# Nanobody design against a Mesorhizobium plasmid stabilization protein

The target was a plasmid stabilization protein from Mesorhizobium, possibly a single domain of it. The site spanned an N-terminal strand and helical surfaces that mix charged and hydrophobic side chains.

Target sequence: MSYRVFFSRSAEEDFLSIIDFIAADNPARAFSFVDDLQRRVVELLAAFPKSGRSYGSFRYTVFGNYVVAYDIDETSKAVYVLLVSEGHRLWREVLDGRT

Starting nanobody (VHH): QVQLQESGGGLVQAGGSLRLSCAASGRTDELNTMGWFRQAPGKEREFVATILLTLGRTYYTDSVKGRFTISRDNAKNTVYLQMNSLKPDDTAVYYCAARLFVSAGPMLESYVDYWGQGTQVTVSS

Predicted structure:
């Protein structure tokens, strides 16, 4: 069974911020990196949403240097991506403030 | 499965205006980005404009900046391209395009997930 994966407004803003950050140092790669990241996130979470580690009622998983935090709605079979952050940042505080 | 249907094309004299519409149907809640491409006879299809459906952020190719405006109506899952001060060089088939993912700036043709059928715009001198 495959889940549908959605990005919150805040998660979309996170992707745009990552693009801006990469473009400052490596403009040729900014678009493709974030596009590939989004694709990998959707592929994993659509197939294996429960593979992430627990954080309170949320889950998170790691893609390279990035943490992706999300919530699962079992009733609708949907995954809501709430945050995309570099793993060394205080992403838990940020996530808590978003929810 | 998303279907895109364009409308609003036609023949117009230089300096005139047209408004294109693109109605999305099906599982439209999966879409994050919509936009427009165009293809003139004998040329490759080129990017025209992008809008992020949730954030409302827009981007335009340089040749249309100040003349074209992309906008959206989420209640109808419709995007619009208002084309003002039209020039003969704007003559092309205009295609609606949609993506599952957020784009940064111009939408790349190879990353488009859904295409419309196209609508002809002809600008006479």
């Amino acid at each position: 069974m495959s889940y549908r994966v959605f990005f919150s407004r805040s998660a979309e803003e996170d992707f745009l911020s990552i693009i801006d950050f990469i473009a400052a140092d490596n403009p040729a790669r900014a678009f493709s990196f974030v596009d590939d990241l989004q694709r990998r996130v959707v592929e994993l979470l659509a197939a294996f949403p429960k593979s992430g580690r627990s954080y309170g009622s949320f889950r998170y998983t790691v893609f390279g240097n990035y943490v992706v935090a999300y919530d699962i709605d079992e009733t609708s079979k949907a995954v809501y991506v709430l945050l995309v952050s570099e793993g060394h940042r205080l992403w838990r505080e940020v996530l808590d403030g978003r929810t | 499965q998303v279907q895109l249907q364009e409308s609003g094309g036609g023949l117009v004299q230089a300096g005139g205006s047209l408004r294109l519409s693109c109605a999305a149907s099906g599982r439209t809640d999966e879409l994050n980005t919509m936009g427009w491409f165009r293809q003139a006879p004998g040329k490759e299809r080129e990017f025209v404009a992008t809008i992020l459906l949730t954030l409302g952020r827009t981007y335009y190719t340089d040749s249309v900046k100040g003349r074209f405006t992309i906008s959206r109506d989420n209640a109808k899952n419709t995007v619009y391209l208002q084309m003002n001060s039209l020039k003969p060089d704007d003559t092309a088939v205009y295609y609606c395009a949609a993506r599952l993912f957020v784009s940064a700036g111009p939408m790349l043709e190879s990353y488009v997930d859904y295409w419309g059928q196209g609508t002809q715009v002809t600008v006479s001198s």

Numbering is sequential along each chain and follows no antibody scheme. Initially, the binder's CDR1 met target R4, forming salt bridges through D29 and E30. CDR2 lay along the target helix carrying R9 to L16, and CDR3 reached from there to target F31, D35 and Q38.

Every structure and outcome here, including each substitution's effect on the interface, was computed rather than measured.

## 1. T54W

Binder T54, in CDR2, rested against target R9 and shared a backbone hydrogen bond with it. Through T54W, predicted affinity fell sharply. The mutant could not be placed reliably, perhaps because an indole was too bulky for this spot. The starting design remained the running best.

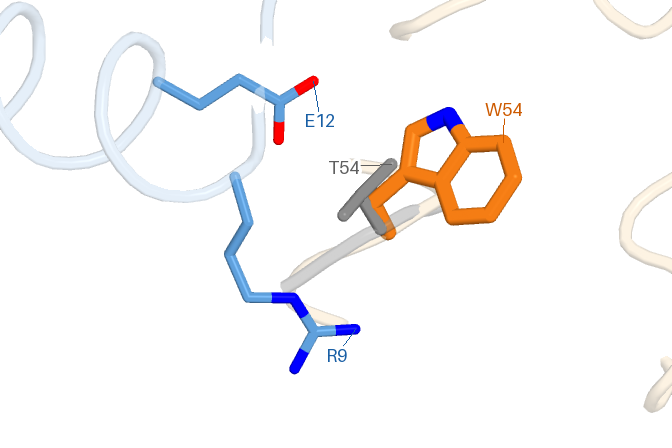
T54W near target R9 and E12, with the old side chain gray, the new one orange and target residues blue. Only one of the repeated predictions is pictured each time, with dashes for its possible hydrogen bonds; the text counts only contacts that most of the models share.

## 2. V102I

Binder V102, in CDR3, touched target E12 and L16 and made a backbone hydrogen bond to Q38. What V102I did was leave predicted binding about as it was. Isoleucine kept the bond and traded target L16 for F15, while binder T54 picked up target E12. The exchange apparently brought no net benefit, and valine stayed.

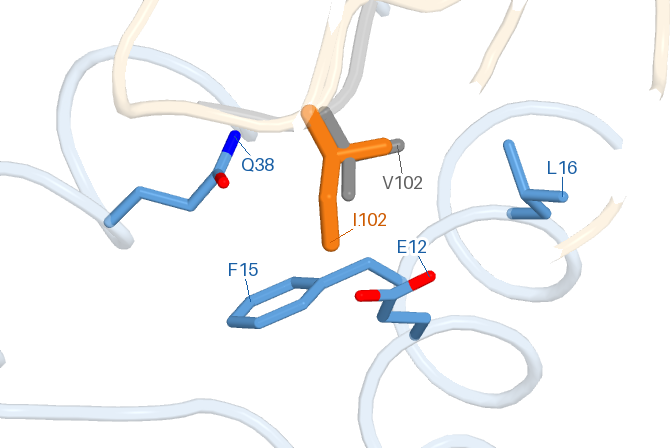
V102I among target E12, F15, L16 and Q38.

## 3. R99F

Binder R99, in CDR3, formed a salt bridge with target D35. R99F lowered predicted affinity greatly and was dropped. No dependable binding arrangement emerged, plausibly because phenylalanine left the aspartate without its countercharge.

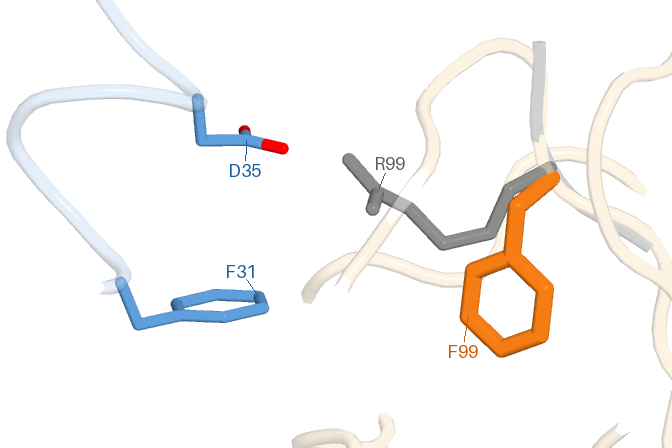
R99F laid onto the earlier design's pose, beside target F31 and D35.

## 4. V102L

This mutant replaced the binder valine that lay against target E12 and L16 and bonded to Q38. Under V102L, the modelled interface became neither stronger nor weaker, and valine again stayed. Leucine lost L16 but kept E12 and the backbone bond. With three aliphatic residues performing alike, that shared bond may have mattered more than exact shape.

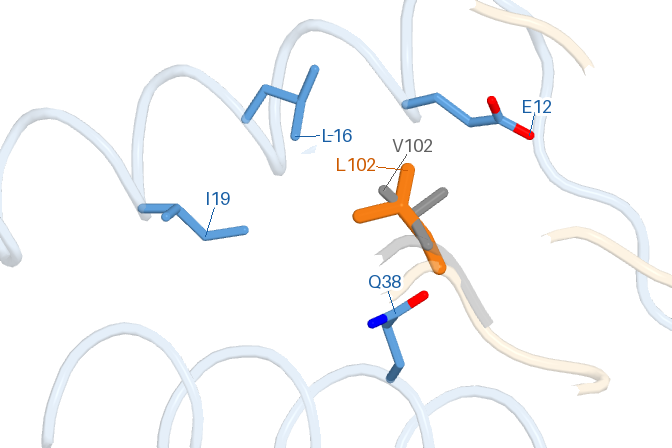
V102L with target E12, L16, I19 and Q38.

## 5. L55I

Binder L55, in CDR2, nestled among target R9, E12, E13 and L16. The predicted interaction suffered with L55I, which was set aside. Isoleucine reached only the two glutamates, suggesting that branching nearer the backbone spoiled the fit along this helix.

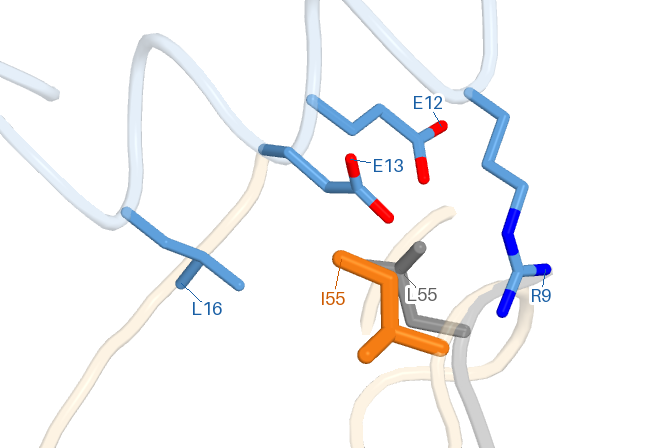
L55I against target R9, E12, E13 and L16.

## 6. S103M

Binder S103, in CDR3, only grazed target L16 and F31. With S103M introduced, the computed verdict was improvement, and this mutant became the running best. Methionine settled against F31, where its longer, nonpolar side chain probably suited the ring better than a small hydroxyl had.

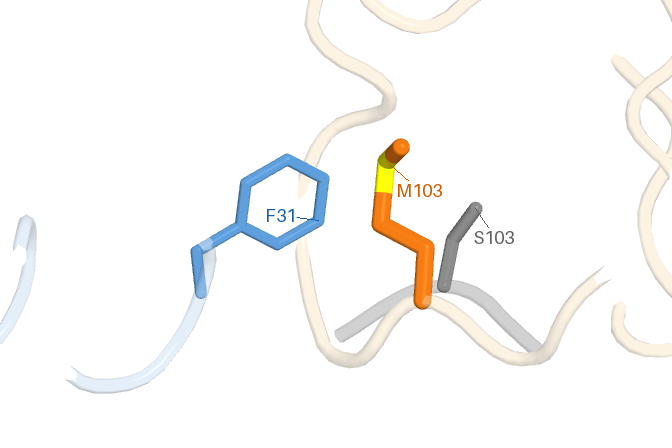
S103M beside target F31.

## 7. N32Y

Binder N32, in CDR1, made only slight contact with target E12. Through N32Y, predicted affinity fell steeply, and the running best was unchanged. The complex had no trustworthy geometry, so contacts could not explain why tyrosine fared poorly in this background.

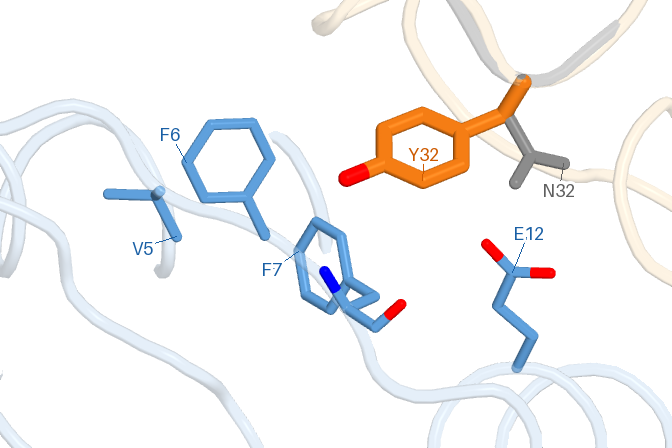
N32Y laid onto the earlier design's pose, near target V5, F6, F7 and E12.

## 8. L108Q

Binder L108, in CDR3, leaned on target F31. L108Q left predicted binding essentially as it was and was not retained. Glutamine found no stable partner, and binder M103 also lost F31. That ring therefore seemed dispensable, which cast doubt on whether touching it fully explained the S103M gain.

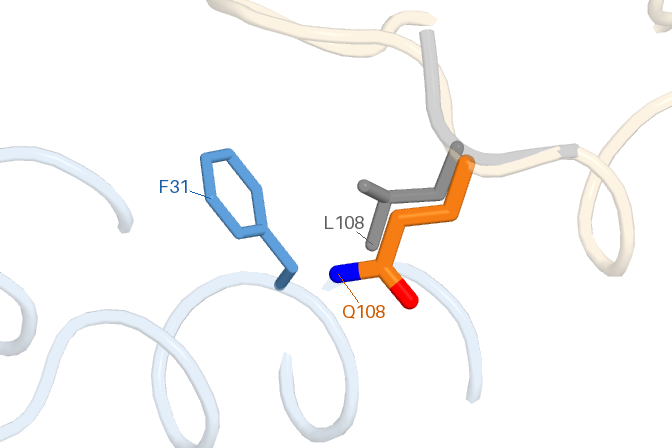
L108Q near target F31.

## 9. L55R

Arginine replaced the binder leucine seated among target R9, E12, E13 and L16. L55R lowered predicted affinity heavily and was discarded. Despite the nearby glutamates, no convincing complex formed. A long, charged side chain may have fitted poorly between target R9 and hydrophobic L16.

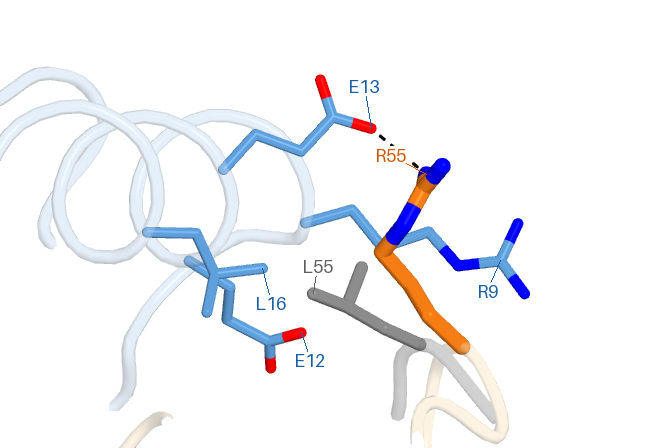
L55R with target R9, E12, E13 and L16.

## 10. F101R

Binder F101, in CDR3, lay against target F7, Q38, R39 and V42. Under F101R, the modelled interface became much weaker, so phenylalanine stayed. The binder's position was uncertain, but arginine would have removed a hydrophobic ring and brought positive charge close to target R39.

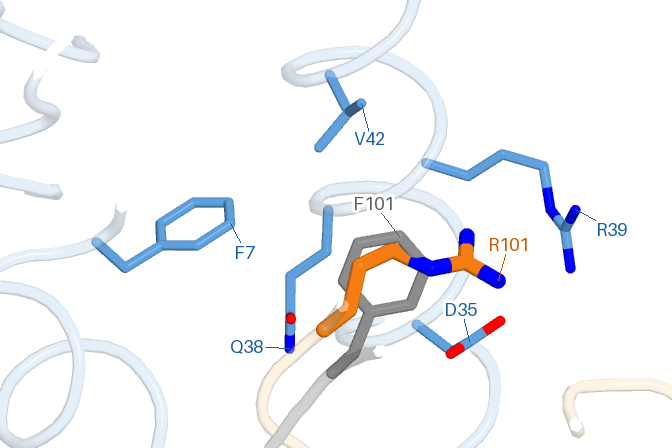
F101R amid target F7, D35, Q38, R39 and V42.

## 11. L55M

Methionine took the place of binder L55 and its contacts with target R9, E12, E13 and L16. The predicted interaction suffered badly with L55M, which was not kept. No reliable pose resulted. Since isoleucine and methionine are also hydrophobic, leucine's particular shape appeared to be the requirement.

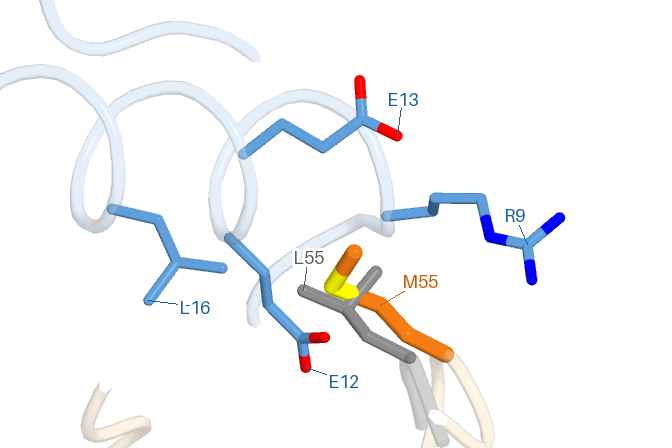
L55M alongside target R9, E12, E13 and L16.

## 12. R57G

Binder R57, in CDR2, rested on target L16. With R57G introduced, the computed verdict was severe impairment, and arginine stayed. The mutant had no well-defined placement. Glycine removed the side chain covering L16 and may also have loosened the loop.

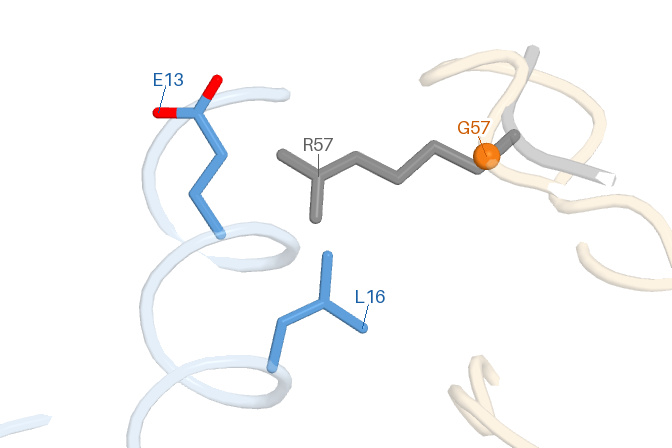
R57G near target E13 and L16.

## 13. T54N

In the running best, binder T54 touched target R9 and E12 and kept its backbone bond to R9. Through T54N, predicted affinity rose, and the substitution was carried forward alongside S103M. Asparagine gave up the snug contact with R9 but preserved the backbone bond and added a hydrogen bond to E12. A compact amide donating to that carboxylate was the likely advantage.

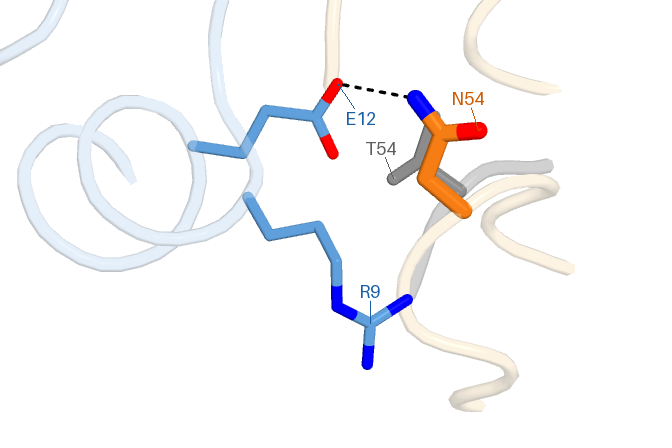
T54N beside target R9 and E12.

## 14. Y111W

Binder Y111, in CDR3, now lay against target D35. What Y111W did was reduce predicted binding greatly, and it was dropped. Tryptophan contacted target F31 instead, while binder F101 lost target F7 and binder L108 lost F31. The larger ring seemed to disturb the seating of the loop.

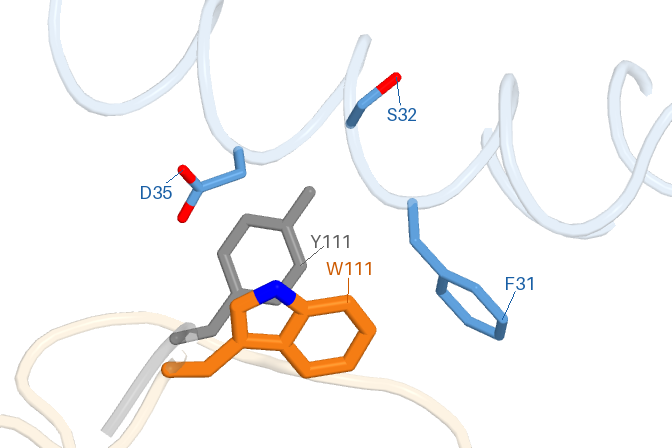
Y111W with target F31, S32 and D35.

## 15. Y111K

Lysine replaced the same binder tyrosine beside target D35. Y111K lowered predicted affinity, so tyrosine stayed. Lysine formed a salt bridge with D35 but also approached the positive target R39. Binder D113 lost its salt bridge to R39, and binder F101 lost target F7. Repulsion and lost contacts probably outweighed the new ion pair.

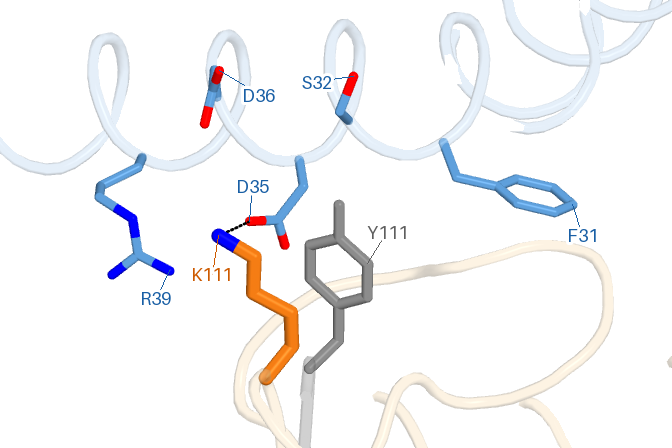
Y111K among target F31, S32, D35, D36 and R39.

## 16. N32Y

In the running best, which now carried T54N, binder N32 just brushed target F7 and E12. Under N32Y, the modelled interface became stronger, and this mutant became the running best. Tyrosine lay against both residues and hydrogen-bonded to the F7 backbone, although binder L108 lost target F31.

Only T54N distinguished this mutant from the seventh, so tyrosine's predicted benefit depended on position 54. Both binder residues met target E12, and asparagine may have organized that region to admit the ring, though this mechanism was uncertain.

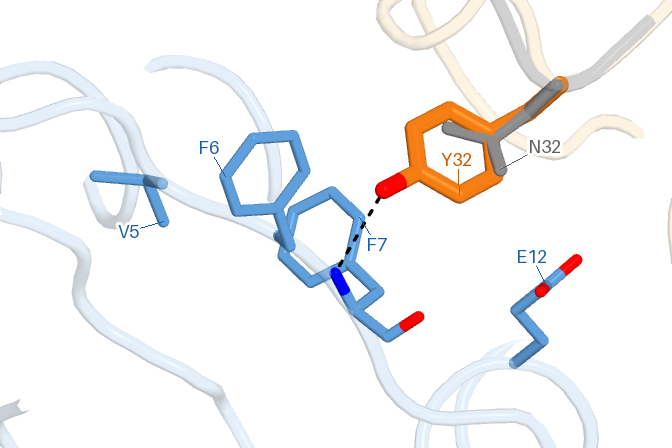
N32Y near target V5, F6, F7 and E12.

## 17. A104S

Binder A104, in CDR3, sat against target I19. The predicted interaction suffered greatly with A104S, which was not retained. No credible docking arrangement remained, possibly because a hydroxyl was costly to bury against the isoleucine.

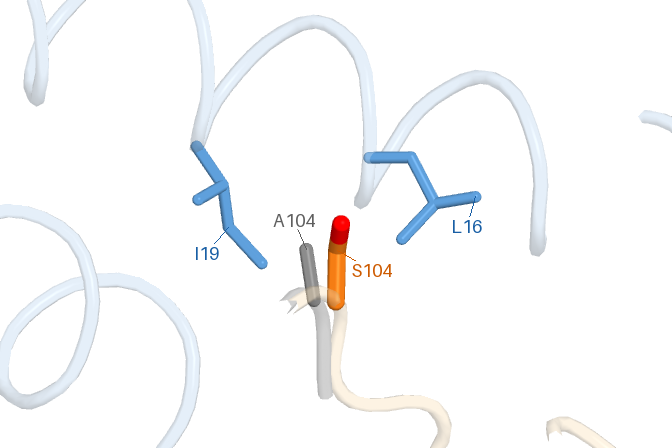
A104S laid onto the earlier design's pose, beside target L16 and I19.

## 18. N54K

Binder N54 touched and hydrogen-bonded to target E12 and held the backbone bond to R9. With N54K introduced, the computed verdict was major impairment, and asparagine stayed. Lysine still touched E12 but formed no salt bridge and lost both hydrogen bonds, while binder L108 regained target F31. As with tryptophan, a large side chain seemed unsuited here.

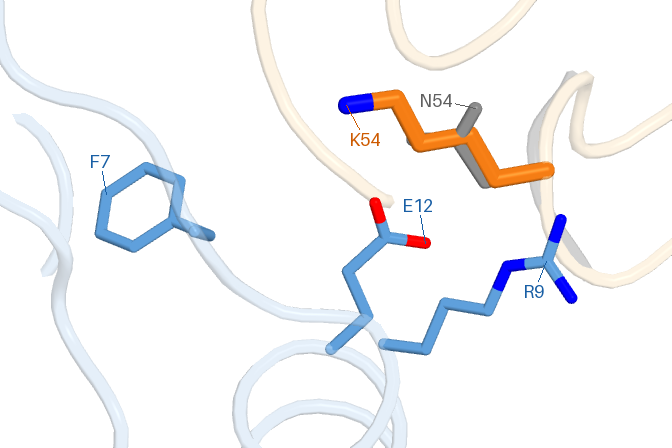
N54K with target F7, R9 and E12.

## The overall best design

The best design combined S103M, T54N and N32Y. It was predicted to bind far better than the starting nanobody, with a confidently modelled interface.

Final sequence: QVQLQESGGGLVQAGGSLRLSCAASGRTDELYTMGWFRQAPGKEREFVATILLNLGRTYYTDSVKGRFTISRDNAKNTVYLQMNSLKPDDTAVYYCAARLFVMAGPMLESYVDYWGQGTQVTVSS

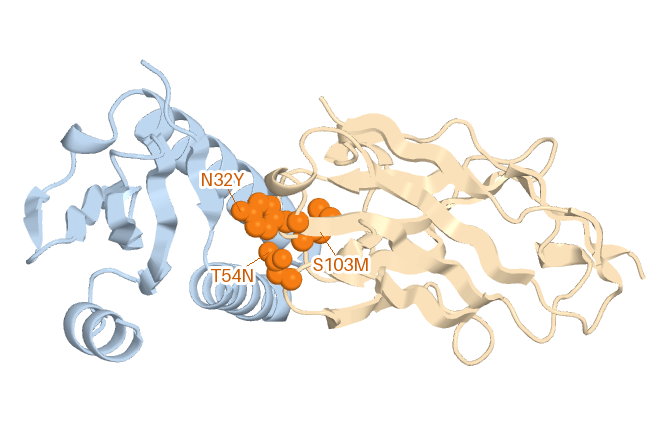
The whole final complex, with the target pale blue, the binder pale orange and side chains that differ from the start as orange spheres.

## What this target wants

Along the target helix from R9 to I19, the predictions favored a close fit: leucine at binder 55, alanine at 104, and arginine at 57, which finally both covered target L16 and paired with E13. Around target E12, they favored a compact hydrogen-bond donor, N54, with binder Y32 reaching the target F7 backbone. That tyrosine helped only once N54 was present.

On the other helical surface, they favored binder R99 paired with target D35, Y111 beside that aspartate, and the F101 ring against target Q38 and R39. Binder 102 accepted valine, isoleucine or leucine, each keeping the backbone bond to target Q38. Methionine was preferred to serine at 103, although neither it nor the tolerant position 108 held target F31 in the final model. The salt bridges from binder D29 and E30 to target R4 persisted but were never tested.

The predictions argued against large side chains at binder 54, reshaping 55, stripping 57, removing the charge at 99, adding polarity at 104, enlarging the ring at 111, and introducing positive charge near target R39 through 101 or 111.